Reshaping a nanobody against a Klebsiella acetyltransferase

A tryptophan sits on a strand near the beginning of our target, offering a broad aromatic ring to whatever comes close. Around it lie neighbouring strands and a helix bearing leucines. The protein is the MSMEG_0567/Sll0786 family nitrogen starvation N-acetyltransferase of Klebsiella pneumoniae, possibly just one domain of it, and our binder is a nanobody. Every structure and every effect on binding here is computed, not measured.

Here is the target: MNDYAGYTIKWVTLPWEREQAYALRRQVFCREQGLFADDDRDEIDDHAHLLVALGCVAGWHDRVVGTVRIHQQSPGVWLGSRLAVDAAYRRQGQLGPTLIRLAVCSAHALGCEAFYAQVQQ

And here is the starting nanobody: QVQLQESGGGLVQTGGSLRLSCKASGRNFDIVIDAWSRQAPGKQREFVASIVSGDGRTYYSGSVKGRFTVSRDNAKETVYLQMNDLKPEDSAVYYCAALVNIYSGGRVDLSLYWGRGTQVTVSS

The two are predicted to dock like this:
Amino acid sequence: MNDYAGYTIKWVTLPWEREQAYALRRQVFCREQGLFADDDRDEIDDHAHLLVALGCVAGWHDRVVGTVRIHQQSPGVWLGSRLAVDAAYRRQGQLGPTLIRLAVCSAHALGCEAFYAQVQQ
Amino acid sequence: QVQLQESGGGLVQTGGSLRLSCKASGRNFDIVIDAWSRQAPGKQREFVASIVSGDGRTYYSGSVKGRFTVSRDNAKETVYLQMNDLKPEDSAVYYCAALVNIYSGGRVDLSLYWGRGTQVTVSS
């Protein structure tokens, strides 16, 4: 039978969402890509706003499957960074672009005049 | 859906003060960001101020910083813009906007809503 897995995107409002976003970033940037040893956290995380995608199986949110952070680099200039997507959600190809679109929308609500996305390889 | 209603606009002398309000109403939503923008005739809409409802962080355009204060009453779902030391260049239609989580059928969507605007006119 079909196993449809969807997602919804929101700002982080709960501690478990934040902790799972950080865990997803560790999985992607440390374990998969080897860009950092044990943790990709930095001082930007002290000031950034965090968006998450929550996986939805049979209408239930069960875990963070995507995340991106945004912060203001200088007045009116915002950066999106640390875009991470769970491997199981990469085949759809839409979660990453959707996270970025909503990050841009969110930044503009906060006064963004120019938005830049930093993509890890 | 969510409806936003501005109030408090009007005519004021240079150096005066006004306080704008924006009340949100509707069902099954959480506001994440409240923002104020303004548009003067012949100009593009520009950002004025914003507040993040969860942690209270605020952002201001350079042209209003130090003169305007944004604040929020979470219980009333109302955001305020206190405008002090008003100048003729502050004359504009002021719009509130809200970025919200909308809940429906066990799912959540992030959506942006705008009010209809309220006129502020500062005379010399």

We number sequentially along each chain, without an antibody scheme. At the outset, the binder's Val32 and Ile33 in CDR1 and Leu99 in CDR3 gather around that tryptophan, target Trp11. Framework Phe47 and CDR2 cover target Leu110, and CDR2 also reaches target His49. Each step makes several replacements in the current lead, initially this starting design.

We begin with Asp55Thr, Arg57Ser and Leu99Arg. Against the current lead, this variant is predicted to bind far more weakly, and it finds no dependable placement. In CDR2, Asp55 only grazes target His49, but Arg57 hydrogen-bonds to it and to the target's His47 backbone, a reach serine lacks. Arginine at 99 brings charge to where leucine meets target Trp11 and Ser106. Either could hurt, and we keep the lead.

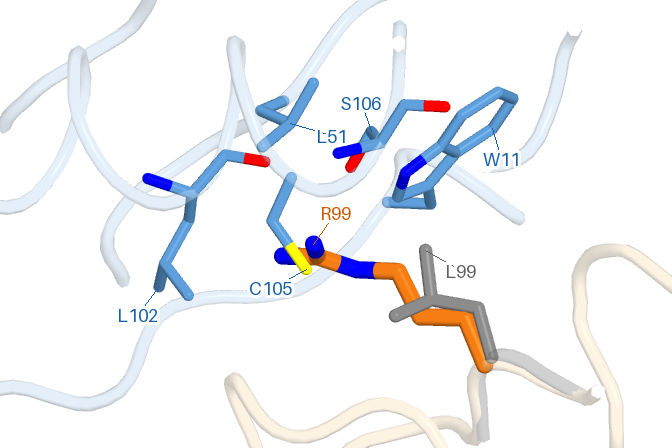
Leu99Arg laid onto the earlier pose near target Trp11, Leu102 and Ser106, with the old side chain gray, the new one orange and target residues blue. The close-ups each come from a single predicted structure, whose polar contacts are dashed; the description keeps to bonds found in a majority of the models.

Next come Ile33Leu, Tyr59Ile and Arg107Val. The binder bearing them is expected to stick far worse than the current lead, with its position unresolved. Ile33 fits against target Trp11, Ala109 and Leu110, and Arg107 in CDR3 touches target Thr8. Tyr59 in CDR2 hydrogen-bonds to target His49 while resting against target Trp78 and Leu110. Isoleucine has neither its ring nor its hydroxyl, making that replacement a plausible culprit.

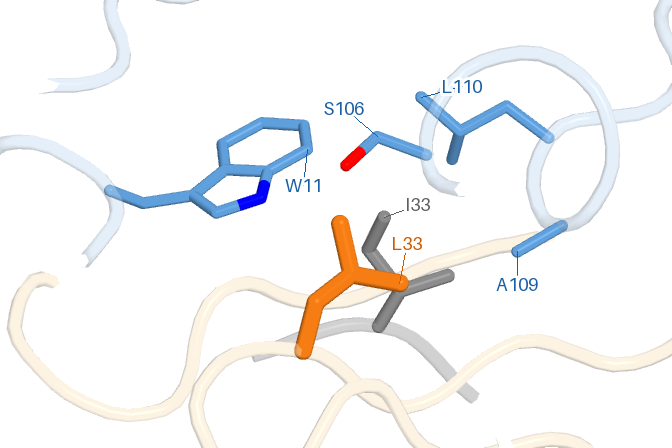
Ile33Leu beside target Trp11, Ala109 and Leu110.

In the Arg107Tyr and Val108Trp variant, the predicted interaction is strengthened. Tyrosine keeps the contact with target Thr8, tryptophan keeps target Lys10 but leaves Thr8, and binder Asn101 now meets target Trp11. Larger rings in CDR3 may cover this strand better, although we cannot divide the credit. The pair becomes the current lead.

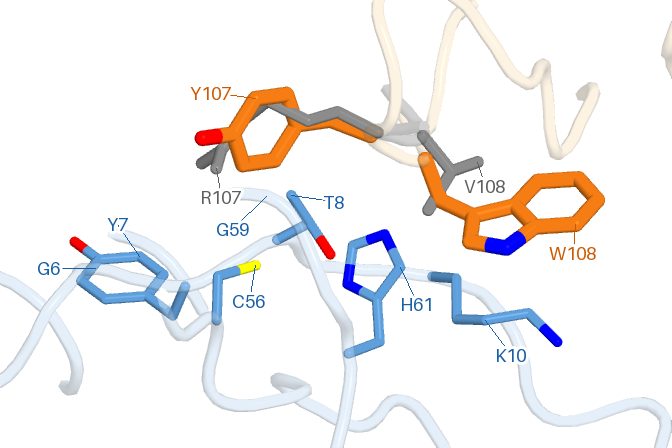
Val108Trp and Arg107Tyr near target Tyr7, Thr8 and Lys10.

Now take Val32Pro with Asn101Gln. The model says they weaken the interface. Proline still touches target Trp11. Glutamine keeps asparagine's hydrogen bond to the Trp11 backbone and its contact with target Lys10, but no longer nestles against Trp11. Binder Ile33 and Ser50 actually gain contacts, so the contacts explain the decline poorly, and the lead stands.

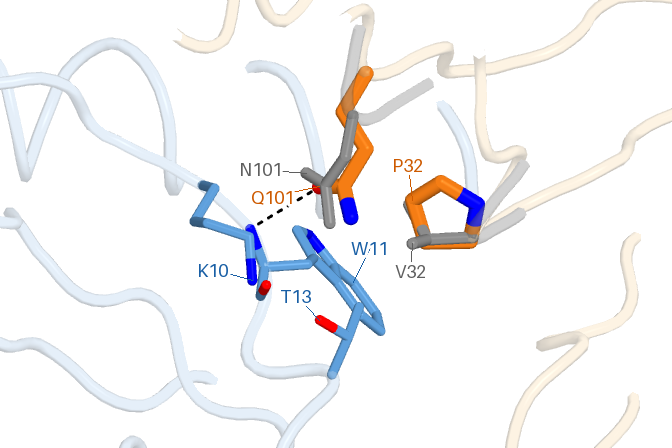
Asn101Gln and Val32Pro near target Lys10, Trp11 and Thr13.

After Arg57Tyr, Gly106Pro, Asp109Val and Leu112Trp, the binder is expected to hold far more loosely, and no reliable complex emerges. The three CDR3 positions have little contact to lose, though proline could distort the loop and tryptophan could crowd target Cys105 and Ala109. We also remove Arg57 again, which hydrogen-bonds to the target's His47 backbone. None of these goes forward.

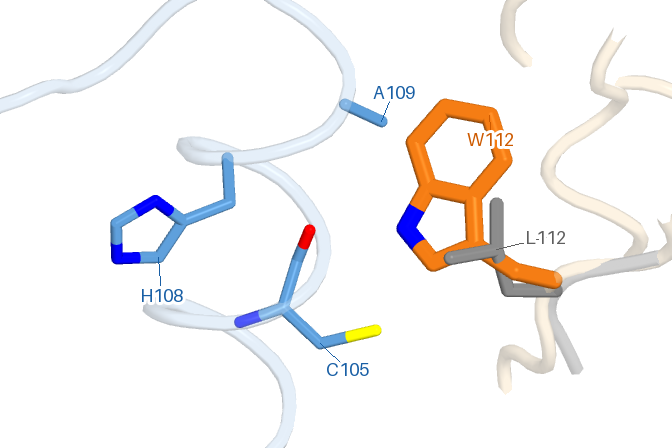
Leu112Trp laid onto the earlier pose near target Cys105, His108 and Ala109.

Consider Asn101Gln with Trp108Gly. This variant and the current lead are predicted to bind about equally. Glutamine now hydrogen-bonds to the backbone of target Ile9 instead of Trp11, and glycine gives up the ring's contact with target Lys10. Elsewhere, gains and losses are mixed. So the tryptophan at 108 seems dispensable in this setting, but with no advantage to show, the lead stays.

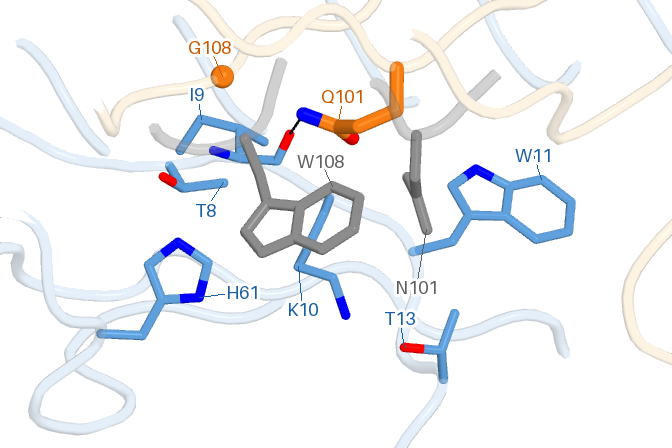
Asn101Gln and Trp108Gly near target Ile9, Lys10 and Trp11.

The binder bearing Val32Met, Gly54Ile, Ser104Gly and Leu110Phe is predicted to stick better than the current lead, and its pose shifts. Met32 keeps target Trp11, adds a backbone hydrogen bond to it, and reaches target Lys10 and Leu102. In CDR2, Ile54 meets target Trp11 and Thr13, where glycine had no lasting contact. Position 104 stays clear of the target.

In CDR3, the binder's new Phe110 trades leucine's contacts with target Lys10 and Leu51 for the helix at target Arg101, Leu102 and Cys105. Binder Leu99 leaves Trp11, and Tyr107 now lies by target Tyr7 and Gln94. Added nonpolar coverage of tryptophan and helix is a reasonable explanation, and all four replacements enter the current lead.

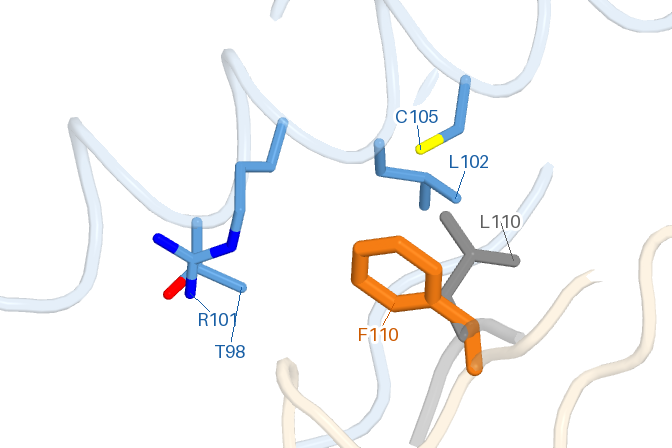
Leu110Phe beside target Arg101, Leu102 and Cys105, with the old binder laid onto the new pose.

In the variant with Met32Trp, Ala35Arg, Ser50Tyr and Trp108Leu, the computed interaction is greatly weakened, and the placement is uncertain. Three side chains grow in what may be tight quarters: Met32 against target Trp11, Ala35 near target Ala109, and Ser50, which hydrogen-bonds to the target's Leu110 backbone. Crowding could matter more than losing Trp108's ring beside target Gln94. We keep the lead.

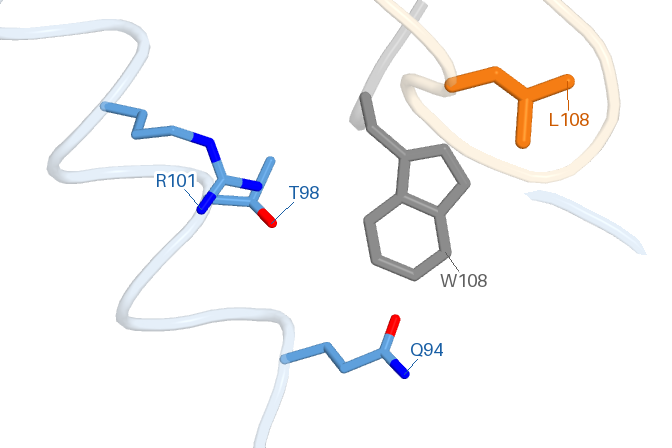
Trp108Leu laid onto the earlier pose near target Gln94, Thr98 and Arg101.

We turn to Ile33Val, Gly106Val and Phe110Tyr. The model leaves the interface about as strong as before. Val33 retains target Ala109 and Leu110 but lets go of Trp11 and Ser106. Binder Val106 gains a backbone-to-backbone hydrogen bond with target Tyr7. Tyr110 keeps target Leu102, exchanging its other helix contacts for Ile9 and a hydrogen bond to that residue's backbone. These trades may cancel, and the lead is unchanged.

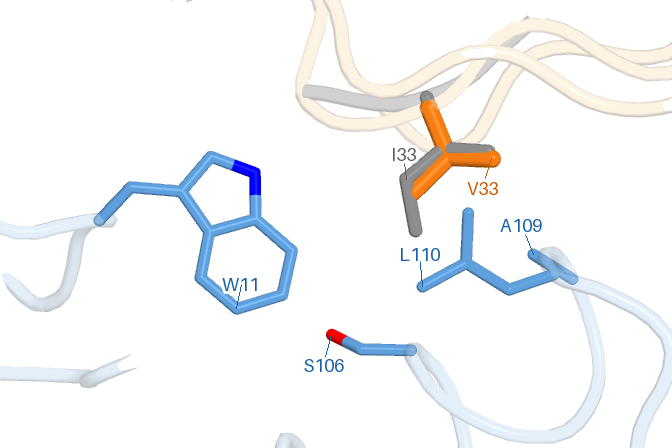
Ile33Val beside target Trp11, Ser106, Ala109 and Leu110.

After Tyr59Phe and Phe110Gly, predicted binding is far looser, with no trustworthy arrangement of the two chains. Phenylalanine at 59 keeps the ring but lacks the hydroxyl for bonding to target His49. Glycine at 110 strips away the side chain that lies against the target helix. Two separate patches are affected, so we cannot blame either alone.

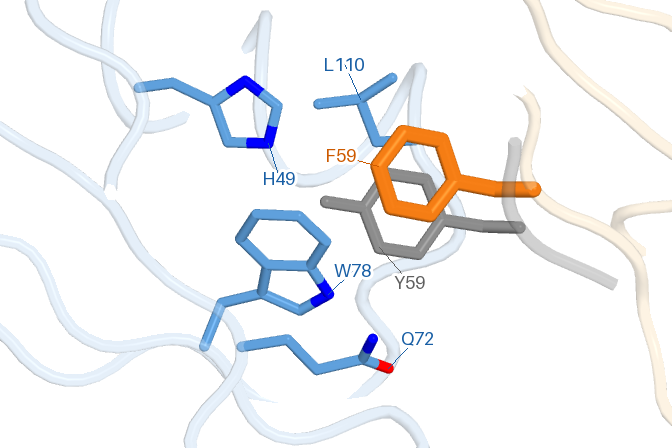
Tyr59Phe among target His49, Gln72, Trp78 and Leu110.

Now combine Tyr59Phe with Leu99Arg, Gly106Gln and Tyr107Pro. Compared with the current lead, the variant is expected to bind far more weakly, and it cannot be placed reliably. The hydroxyl goes again, and charge arrives where Leu99 meets target Cys105 and Ser106. Gly106 only brushes target Tyr7, while proline removes Tyr107's hydrogen bond to target Gln94 and may constrain the loop.

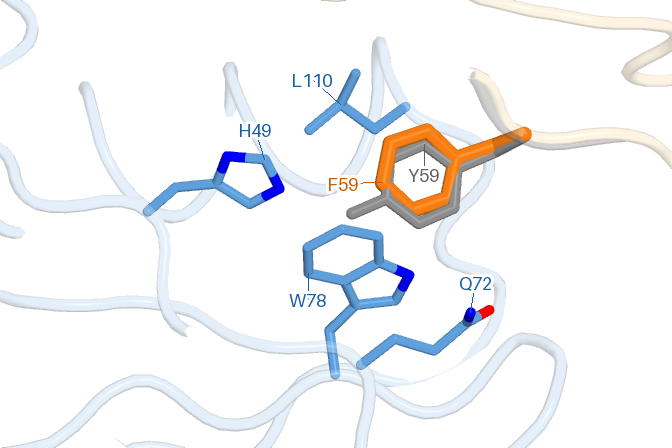
Tyr59Phe laid onto the earlier pose among target His49, Gln72, Trp78 and Leu110.

The binder bearing Val52Trp and Gly106Tyr is predicted to stick far worse, without settling into a credible position. Val52 in CDR2 sits between target Trp11 and Leu110, where a tryptophan may simply not fit. Tyrosine adds bulk near target Tyr7 too, although position 106 accepted valine in an earlier combination.

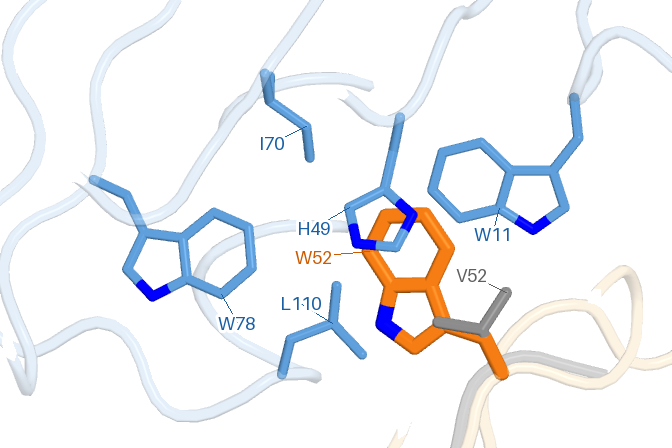
Val52Trp laid onto the earlier pose near target Trp11, His49 and Leu110.

With Met32Leu, Tyr107Pro and Phe110Leu, the modelled interaction is greatly weakened, and the binding geometry is in doubt. Branched leucine may not follow methionine's path between target Trp11 and Leu102. Position 110 loses its ring against the helix, and proline again replaces the tyrosine by target Gln94. Leucine served at 110 in the earlier pose, so context probably matters.

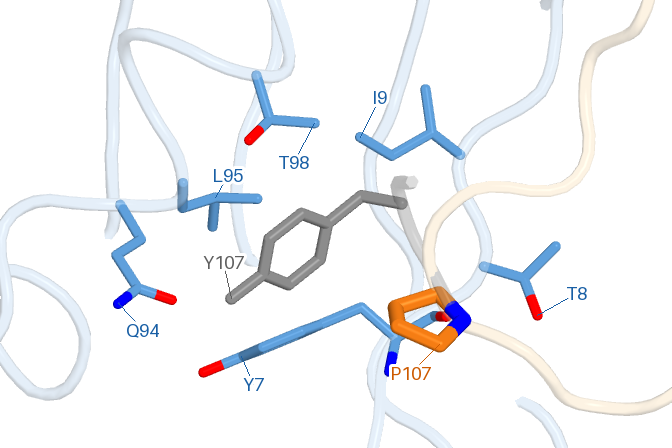
Tyr107Pro near target Tyr7, Ile9, Gln94 and Thr98.

Next are Ser50Thr, Tyr59His and Phe110Tyr. The model says they severely weaken the interface and offers no firm placement. Tyrosine at 110 was tolerated in other company, which points suspicion toward CDR2. Threonine adds a methyl group close to target Leu110, and the shorter histidine may fail to span target His49, Gln72 and Trp78.

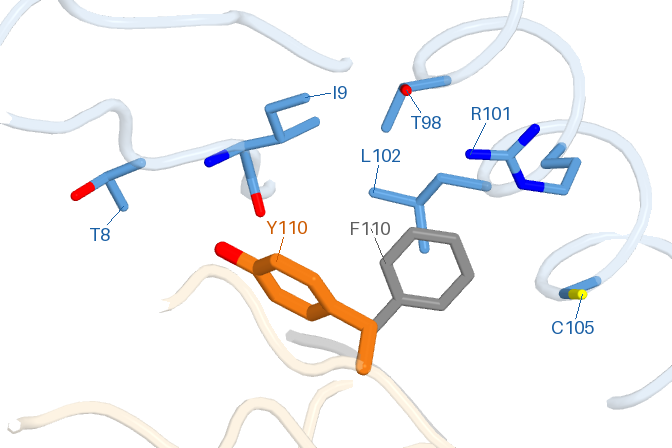
Phe110Tyr laid onto the earlier pose near target Ile9, Arg101, Leu102 and Cys105.

After Met32Ile, Ser50Ile, Tyr59Leu and Trp108Ile, the binder is expected to hold far more loosely, and its position is again unclear. Positions 50 and 59 lose the hydroxyls suited to bonding with the target's Leu110 backbone and His49. The contacts of Met32 with target Trp11 and of Trp108 with target Gln94 are also at risk. Greasy side chains alone seem insufficient here.

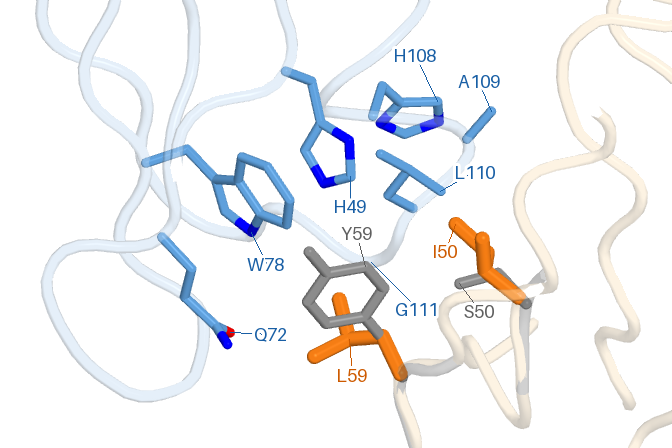
Tyr59Leu and Ser50Ile laid onto the earlier pose near target His49, Trp78 and Leu110.

Take Gly105Lys with Phe110Met. This variant is predicted to bind far more weakly than the current lead. Binder position 105 makes no lasting contact either way. Met110 keeps target Leu102 but leaves Arg101 and Cys105 for Trp11. Meanwhile, binder Met32 loses Leu102 and its hydrogen bond to Trp11, and Ile54 loses Trp11 as well. The flexible methionine may be disturbing its neighbours, though lysine could also alter the loop. The lead stays.

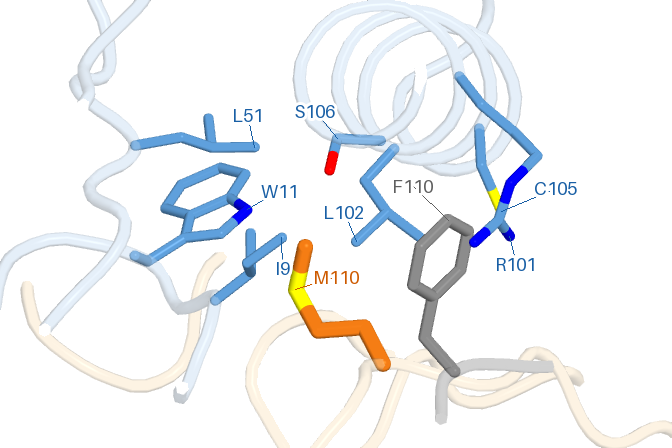
Phe110Met near target Trp11, Arg101, Leu102 and Cys105.

The binder bearing Ile33Val, Asp34Met and Tyr107Arg is predicted to stick better than the current lead. Val33 again keeps only target Ala109 and Leu110. Position 34 in CDR1 has no persistent contact before or after, and arginine gives up the tyrosine's contacts, including the hydrogen bond to target Gln94. Binder Trp108 gains target Ile9, but the contacts hardly account for the improvement. All three enter the current lead.

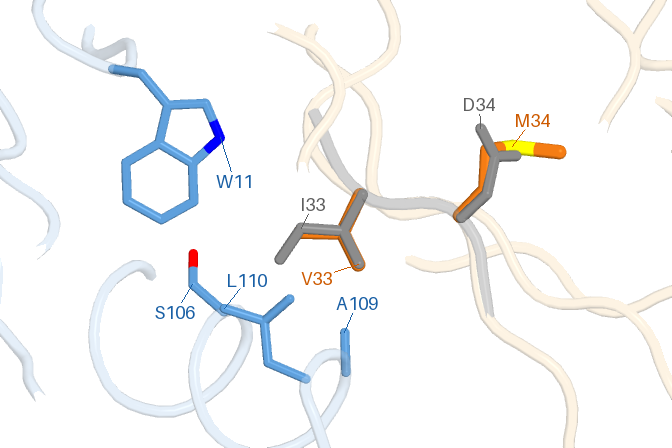
Ile33Val and Asp34Met near target Trp11, Ala109 and Leu110.

In the variant with Ser53Arg, Asp55Ile, Asn101Glu and Gly104Met, the computed interaction is greatly weakened, and no convincing complex forms. Ser53 and Asp55 only skim target Trp11 and His49, and Gly104 stays clear. Asn101, however, hydrogen-bonds to the target's Ile9 backbone. If it acts as the donor, glutamate cannot substitute, whereas glutamine could. That remains an inference, and we keep the lead.

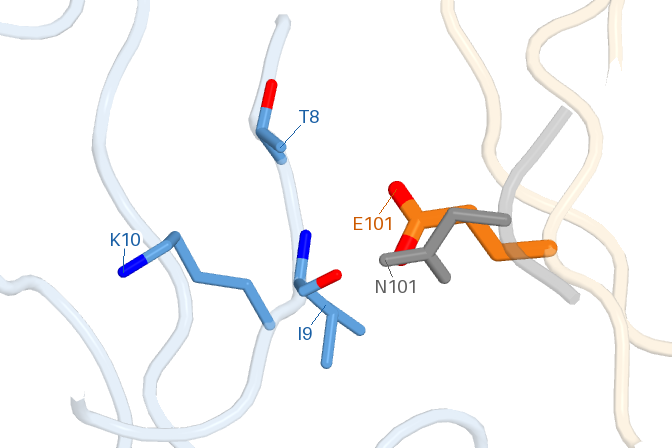
Asn101Glu near target Thr8, Ile9 and Lys10.

The best design overall is therefore the one that gained Ile33Val, Asp34Met and Tyr107Arg. It also carries Val32Met, Gly54Ile, Ser104Gly, Val108Trp and Leu110Phe, with position 107 back to its original arginine. Its interface is modelled with confidence, and it is predicted to bind far better than the start.

Here is its sequence: QVQLQESGGGLVQTGGSLRLSCKASGRNFDIMVMAWSRQAPGKQREFVASIVSIDGRTYYSGSVKGRFTVSRDNAKETVYLQMNDLKPEDSAVYYCAALVNIYGGGRWDFSLYWGRGTQVTVSS

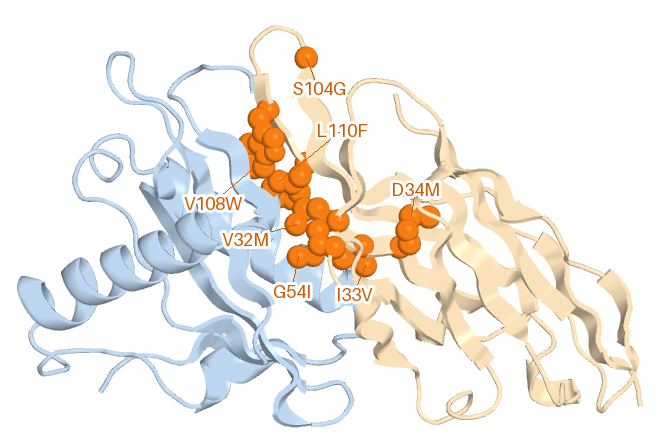
The whole final complex, with the target pale blue, the binder pale orange and side chains that differ from the start as orange spheres.

So what does this target want? Remembering that the replacements always came in groups, the predictions favor nonpolar side chains around target Trp11, supplied by binder Met32, Val52 and Ile54. Along the target helix, they favor an aromatic ring at binder position 110, uncharged Leu99, and valine or isoleucine at 33, with Phe47 covering target Leu110. Trp108 lies along the target strand from Tyr7 to Ile9, though it appears less essential.

They also favor keeping precise polar partners on the binder: Tyr59 and Arg57 for target His49 and the nearby backbone, small Ser50 for the target's Leu110 backbone, and an amide at 101 for the Ile9 backbone. Every variant that replaces Tyr59, Arg57 or Ser50 is predicted to fare far worse. The other things to avoid, on this evidence, are extra bulk at binder position 52, charge at 99 or 101, and proline at 106 or 107 in CDR3.